Student: How does a binder grip a site where greasy and aromatic side chains lie among lysines and arginines, spread over helices, strands and loops?

Tutor: It has to bury the nonpolar surface while leaving the charges and exposed backbone with partners or water. Our target is the TonB C-terminal domain-containing protein from Rufibacter sp. DG15C, and the binder is a nanobody. Every structure and binding outcome here is a prediction from modelling, not a measurement.

Student: The target sequence is: MPTQDSTKVYSKEEVDAQAFFAPKKNSKNDLYNLMRFISKEYRFPGAAIRYGLSGDVLLLFTVDKQGNLTDFKVDKPMYPEIEAELIRVVQLTSGQWKPAMKDDKVVNSMFTLPWKFSVR

The starting nanobody, numbered sequentially rather than by an antibody scheme, is: QVQLQESGGGLVQAGGSLRLSCAASGRFTGLAAMGWFRQAPGKEREFVATIRTSSGTTYYTDSVKGRFTISRDNAKNTVYLQMNSLKPDDTAVYYCAAERFEFFDEVLEPLFLYWGQGTQVTVSS

The predicted pose of the binder on its target:
Amino acid sequence: MPTQDSTKVYSKEEVDAQAFFAPKKNSKNDLYNLMRFISKEYRFPGAAIRYGLSGDVLLLFTVDKQGNLTDFKVDKPMYPEIEAELIRVVQLTSGQWKPAMKDDKVVNSMFTLPWKFSVR
Amino acid sequence: QVQLQESGGGLVQAGGSLRLSCAASGRFTGLAAMGWFRQAPGKEREFVATIRTSSGTTYYTDSVKGRFTISRDNAKNTVYLQMNSLKPDDTAVYYCAAERFEFFDEVLEPLFLYWGQGTQVTVSS
């Protein structure tokens, strides 16, 4: 019989409740905490500014059972410095996440962050 | 990072028109969305109109549809609100707002972190 695996990383579709960034004790389960944090902290690298770059980034990472972030990956990478700054900013939130839940237990889960940027 | 400055407010008689402008300046490189909100005395701030940069999509609150038009000059980082057929109920301080990034493919409403100081619009009967 299949059982929950302590090392398994669950998809969004497999969990009962998705992991979320909870910077305060009473944070609500919503996406706006993360959006607010990124909007405040992100700094464009100089090359992006000089060349007026725009694009779509799909950032993936694991939220583990302790609320730490690991295994960052960009789907179809195109702009290394822009993507690295996004990773840096999201990594600042590590340790402040509520883990995903499956069958009343915390699980490791994949978080997917679609992000669109435009210098212009 | 982003500073917003509204202009174009004033006193106008009912049925008249005004055009508000909002210029963005400061350390930023682009804005995913801009919009207008308003606050009448003793009331909570309410949404008026938004425009999204990537899609050009506009959205209006019901009470202004057909009378107000939002537009954007991306080269100047300026958003406009053309207000026609003004009514006394449109009297408010109008605020410009902006968001740097688009998340989750526009599934969520823009998070407006940057706000102007506001410009007064007064519509007399």

Each design puts substitutions into the parent, the best nanobody so far. What happens with G30I, A32F and P110G?

Tutor: The design scores far below the parent, with no reliable pose. In the parent, CDR1 Gly30 makes a backbone hydrogen bond with target Val119, while binder Ala32 and Pro110 have no steady contact. Added bulk or a looser CDR3 might disturb the fit, but the contacts don't settle it.

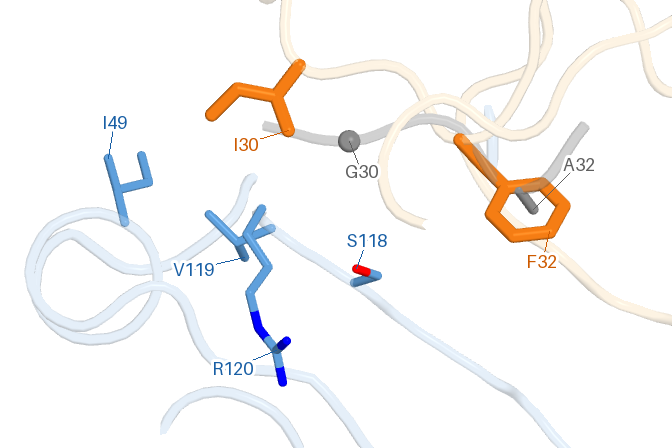
G30I and A32F near target Ile49, Ser118, Val119 and Arg120, with old side chains gray, new ones orange and target residues blue. The close-ups each come from a single predicted structure, whose polar contacts are dashed; the text counts only contacts that most of the models share.

Student: What about R100E, F101L and F103Y in CDR3?

Tutor: A much weaker binder is expected, and its placement is uncertain. Binder Arg100 donates hydrogen bonds to the backbone of target Ser39 and Tyr42, which glutamate cannot do. Binder Phe101 and Phe103 cover a largely nonpolar patch around target Ile38 and Trp115, where a smaller side chain or an extra hydroxyl may fit poorly.

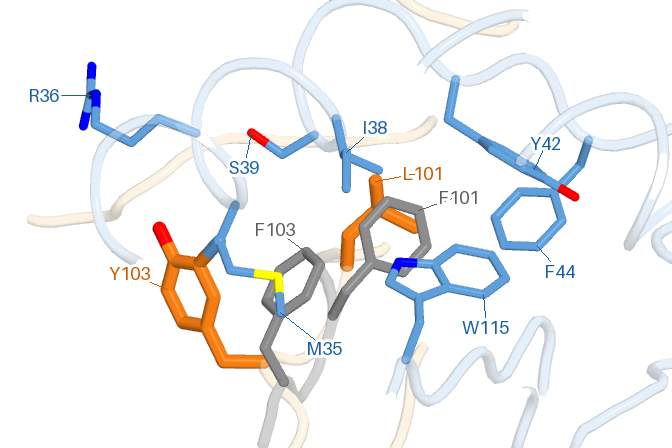
F101L and F103Y with target Met35, Ile38, Tyr42, Phe44 and Trp115.

Student: And F104V, E109D and L113M?

Tutor: The modelled interface deteriorates sharply, leaving no trustworthy pose. Binder Phe104 rests on target Leu31, Phe111, Leu113 and Pro114, a surface valine probably cannot span. The design also alters binder Glu109, hydrogen-bonded to target Tyr32, and binder Leu113, which lies against target Arg36 and Ser39.

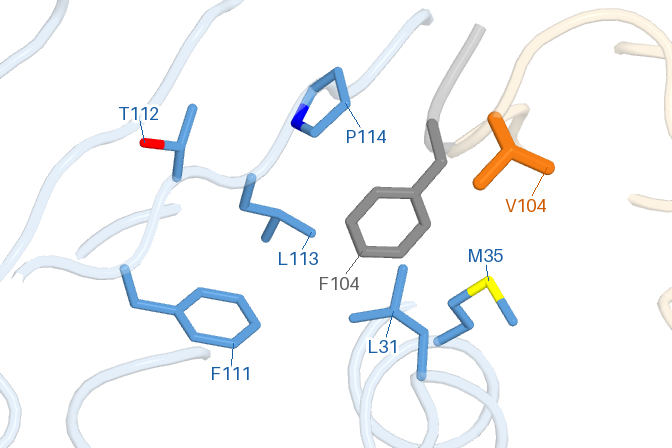
F104V beside target Leu31, Met35, Phe111, Leu113 and Pro114.

Student: How do R100Y, D105R and L111Y fare?

Tutor: They score far below the parent, without a settled binding mode. Tyrosine may not reproduce binder Arg100's bonds to the target backbone, and could crowd binder Leu111's seat on target Tyr32, Met35 and Arg36. Binder Asp105 only grazes target Pro114, but arginine there adds positive charge near a basic surface.

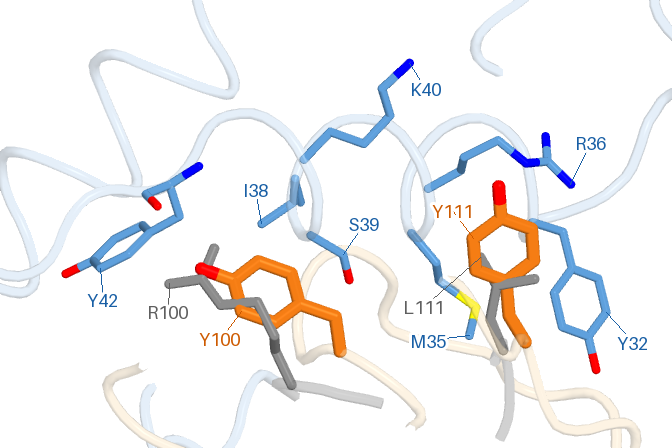
R100Y and L111Y, laid onto the parent's pose, near target Tyr32, Met35, Arg36, Ser39 and Tyr42.

Student: Suppose we take T29L, E102R and F104P.

Tutor: That is expected to be a far weaker binder, and it can't be placed with confidence. Binder Glu102 and Phe104 form backbone hydrogen bonds with target Lys116 and Pro114. Proline has no amide hydrogen to offer, and arginine may repel that lysine. Binder Thr29's fit against target Phe44 and Val119 could suffer too.

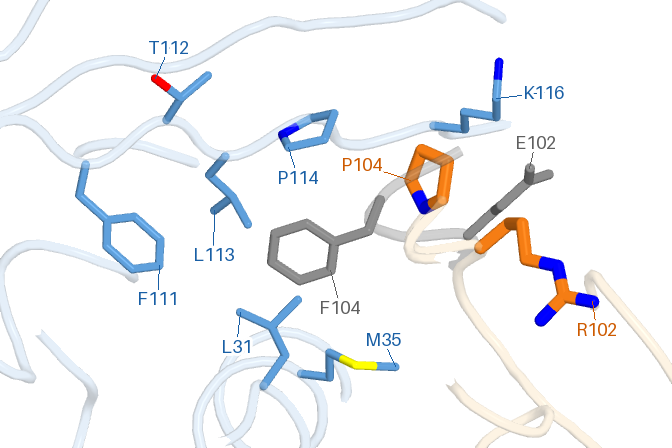
F104P and E102R by target Leu31, Leu113, Pro114 and Lys116.

Student: What do E99K, E102Y and L113W do?

Tutor: The modelled interface deteriorates greatly, and the pose becomes doubtful. Binder Glu99 hydrogen-bonds to target Ser39, and Glu102 lies along target Lys116. Losing both acids makes the loop more positive, which may suit this target badly. Tryptophan might also be too large where binder Leu113 meets target Arg36 and Ser39.

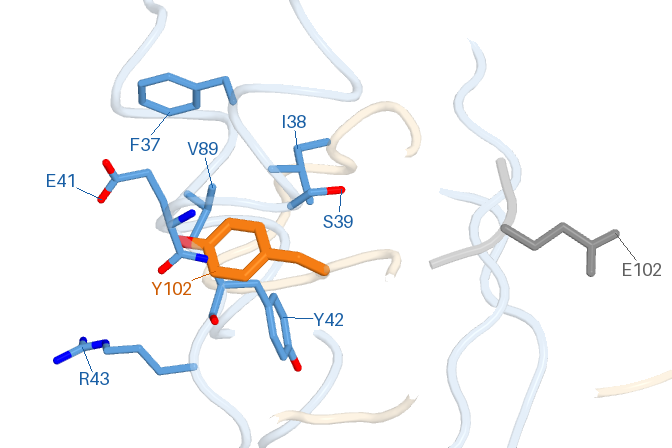
E102Y, laid onto the parent's pose, with target Phe37, Ile38, Glu41, Tyr42 and Arg43.

Student: What comes of F28T, A32F and E99L?

Tutor: This design scores above the parent, so all three carry forward. Where alanine had no steady contact, binder Phe32 lies across target Lys116, Phe117 and Ser118, plausibly burying more of that strand. Binder Leu99 gives up the bond to target Ser39, and position 28 stays out of steady contact. Elsewhere, binder Glu102 and Asp105 gain salt bridges to target Lys116, and Pro110 meets target Tyr32, while Phe104 leaves target Phe111. No one substitution can take the credit.

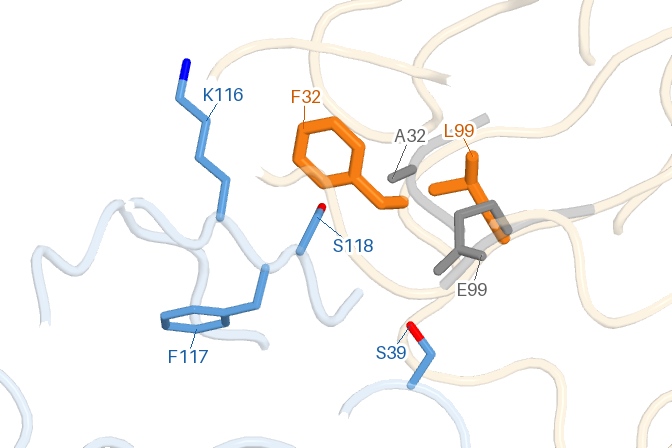
A32F and E99L with target Ser39, Lys116, Phe117 and Ser118.

Student: From there, what about F32G, T53D and F101R?

Tutor: A much weaker binder is expected, with no dependable pose. Glycine removes the ring lying on the target strand, and arginine puts a charge where binder Phe101 meets target Tyr42, Phe44, Trp115 and Phe117. Either could be costly. Thr53, in CDR2, only brushes target Ser118 and Arg120.

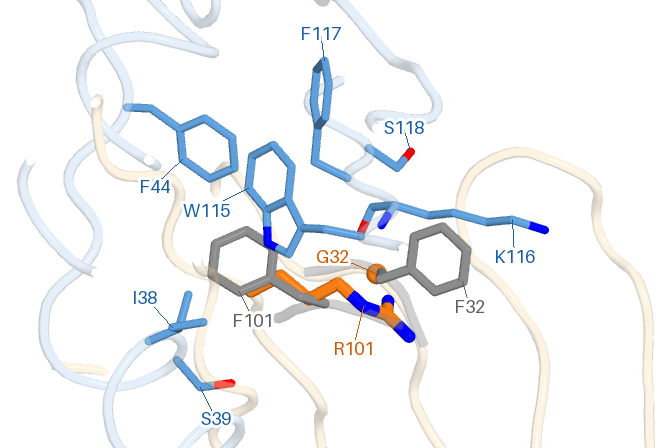
F101R and F32G, laid onto the parent's pose, near target Phe44, Trp115, Lys116 and Phe117.

Student: And G30I, T53L and P110G?

Tutor: The modelled interface improves, and this becomes the parent. Binder Ile30 now rests on target Phe44 and Leu53 on target Arg120, where the smaller residues made only glancing contact. Binder Gly110 trades proline's packing on target Tyr32 for a backbone hydrogen bond to Arg36. Binder Thr28 and Thr29 also gain backbone bonds to target Arg120. G30I, A32F and P110G scored badly together earlier, so their effect evidently depends on the surrounding sequence.

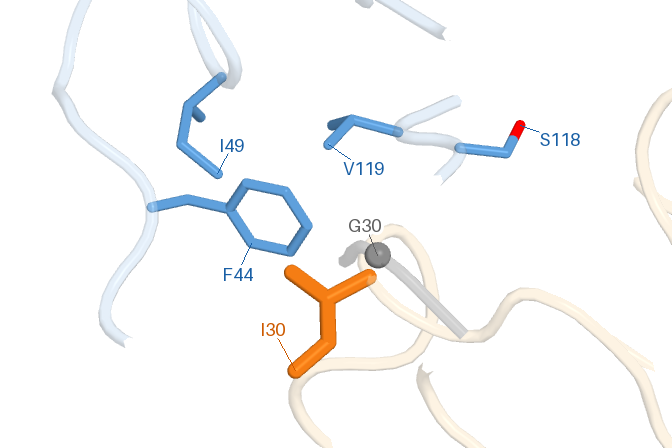
G30I beside target Phe44, Ile49, Ser118 and Val119.

Student: How does a design with F32G, G110D and L111A compare?

Tutor: It scores far below the parent and finds no convincing pose. The binder loses Phe32's ring, and alanine probably falls short of target Met35, which Leu111 touches. Aspartate might look attractive near target Arg36, but that bond uses the binder's backbone and may depend on glycine's flexibility.

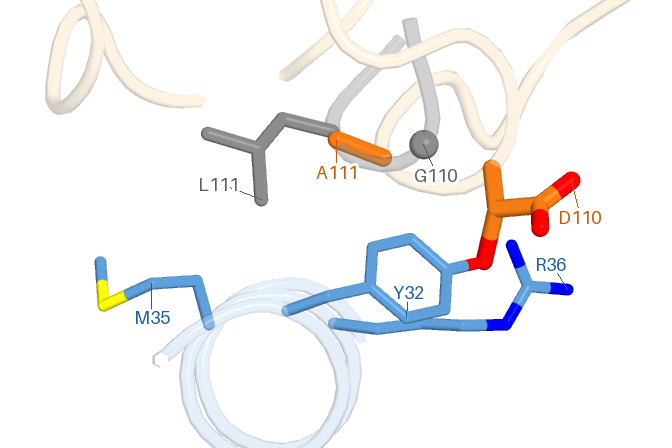
G110D and L111A with target Tyr32, Met35 and Arg36.

Student: What about T29S, L31I and E102Q?

Tutor: The design scores about level with the parent, which stays. Binder Ser29 keeps the backbone bond to target Arg120 but loses the packing, and binder Ile31, like leucine, scarcely reaches the target. Binder Gln102 keeps both backbone bond and packing with target Lys116, suggesting that its charge is dispensable. Binder Gly110 gains a bond to target Tyr32, while Phe104 slips off target Leu113.

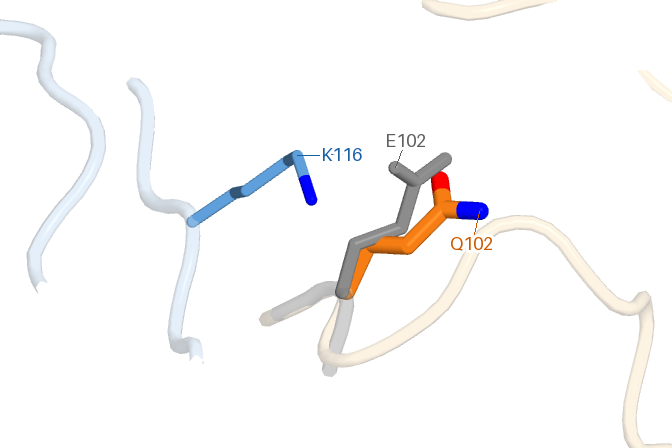
E102Q next to target Lys116.

Student: And I30M, R100Y and L111W?

Tutor: The modelled interface deteriorates badly, with no clear docking position. Again the binder gives up Arg100's hydrogen-bonding group and enlarges Leu111 beside target Met35. Flexible methionine may also sit less snugly than isoleucine on target Phe44, though these effects can't be separated.

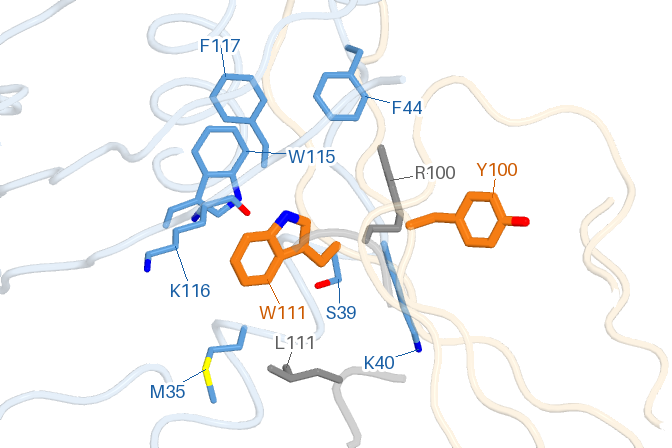
L111W and R100Y, laid onto the parent's pose, near target Met35, Ser39, Lys40 and Trp115.

Student: Where do L31E, F103Y and L113T leave us?

Tutor: With what is expected to be a far weaker binder, of uncertain pose. Binder Phe103 nestles among target Met35, Ile38, Leu113 and Trp115, where a hydroxyl could be buried without a partner. Threonine offers less surface than binder Leu113 to target Arg36, Ser39 and Lys40. Binder Leu31 hardly contacts the target, so contacts say little about L31E.

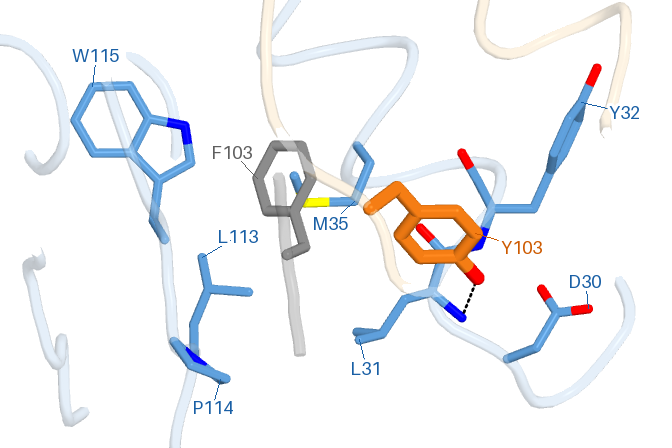
F103Y among target Leu31, Tyr32, Met35, Leu113 and Trp115.

Student: What happens with F32E, F104I and G110K?

Tutor: They score far below the parent, and no pose is credible. Glutamate could in principle pair with target Lys116, but it lacks binder Phe32's flat face. Isoleucine may underfill binder Phe104's place by target Leu31, Met35 and Pro114, while lysine brings a like charge toward target Arg36.

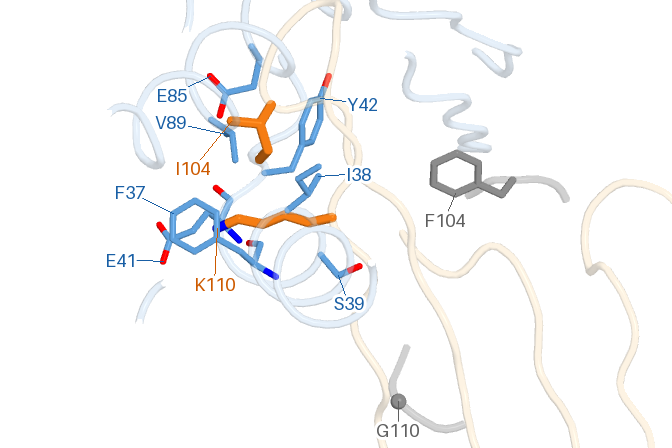
F104I and G110K, laid onto the parent's pose, with target Phe37, Ile38, Glu41, Tyr42 and Val89.

Student: And F32L, S54T and L111Y?

Tutor: A weaker binder is expected, so the parent stands. Binder Leu32 touches the same strand residues as phenylalanine, and Thr54 keeps serine's hydrogen bond to target Ser118. Binder Tyr111 reaches target Tyr32 as well as Met35, but Gly110 loses its bond to target Arg36. That loss, or leucine's smaller face, may outweigh the added contact.

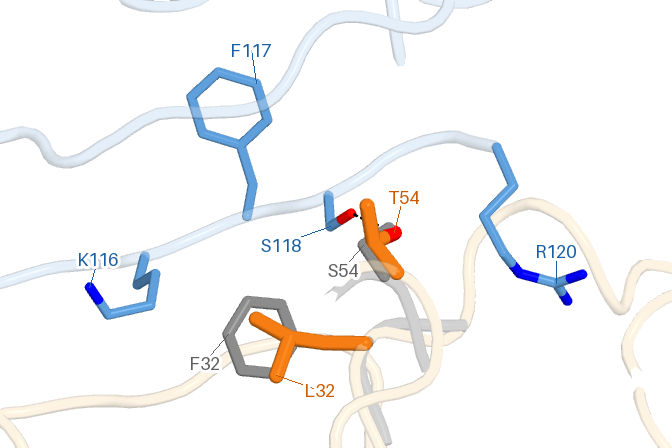
F32L and S54T by target Lys116, Phe117, Ser118 and Arg120.

Student: How about T29S, F104T and G110R?

Tutor: The modelled interface deteriorates steeply, and the placement is unreliable. T29S appeared in a design that scored level, so suspicion falls on the others. Threonine is small and polar for binder Phe104's greasy patch, and arginine replaces a flexible glycine beside target Arg36.

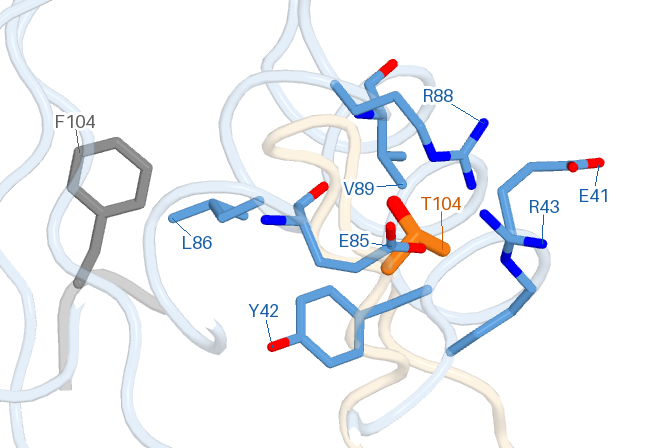
F104T, laid onto the parent's pose, with target Glu41, Tyr42, Arg43, Leu86 and Val89.

Student: What do R100K, E102Q and L108P give?

Tutor: A design expected to be a stronger binder, and all three are kept. Binder Lys100 preserves the bonds to the backbone of target Ser39 and Tyr42. Binder Gln102 holds its backbone bond to target Lys116, though not the packing. Binder Pro108 sits on target Tyr32 and Met35, where leucine only skimmed Met35, and may stiffen the loop. Binder Leu111 gains target Arg36, and Arg52 no longer crowds the like-charged target Lys116. These gains apparently outweigh losing binder Asp105's salt bridge and Phe104's contact with target Leu113.

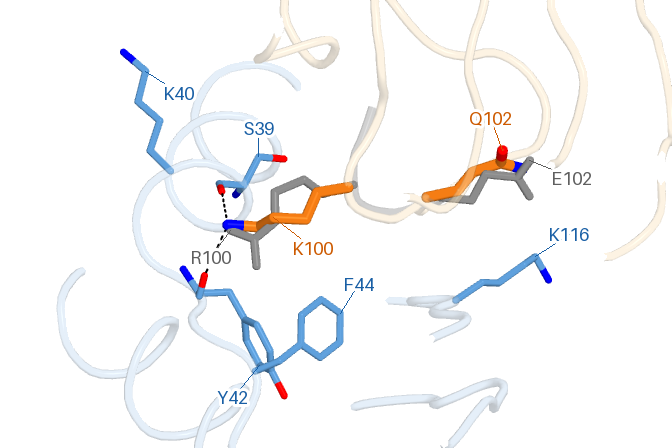
R100K and E102Q near target Ser39, Lys40, Tyr42, Phe44 and Lys116.

Student: Which design is best overall?

Tutor: That one, which scores far above the start and has a confidently predicted interface. It carries F28T, G30I, A32F, T53L, E99L, R100K, E102Q, L108P and P110G.

Its sequence is: QVQLQESGGGLVQAGGSLRLSCAASGRTTILFAMGWFRQAPGKEREFVATIRLSSGTTYYTDSVKGRFTISRDNAKNTVYLQMNSLKPDDTAVYYCAALKFQFFDEVPEGLFLYWGQGTQVTVSS

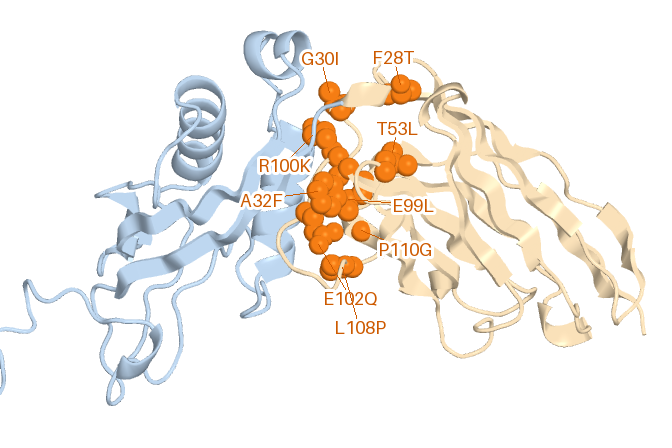
The final complex, with the target pale blue, the binder pale orange and side chains that differ from the start as orange spheres.

Student: So what does this target want from a binder?

Tutor: The predictions favor phenylalanines at binder positions 101, 103 and 104, covering the nonpolar surface between the target's helix and strand. They favor a basic hydrogen-bond donor at 100 for the backbone of target Ser39 and Tyr42, and a backbone bond from 102 to target Lys116, with no acid required.

Around that core, they favor binder Phe32 on the strand, Ile30 on target Phe44, and Leu53 and the CDR1 backbone at target Arg120. Along the helix, they favor binder Pro108, Gly110 and leucines at 111 and 113.

They disfavor shrinking the binder's contacting phenylalanines or making them polar, putting charge at 110, and placing aromatics at 100 or 111. Since substitutions always came in groups, these preferences are inferences from combinations.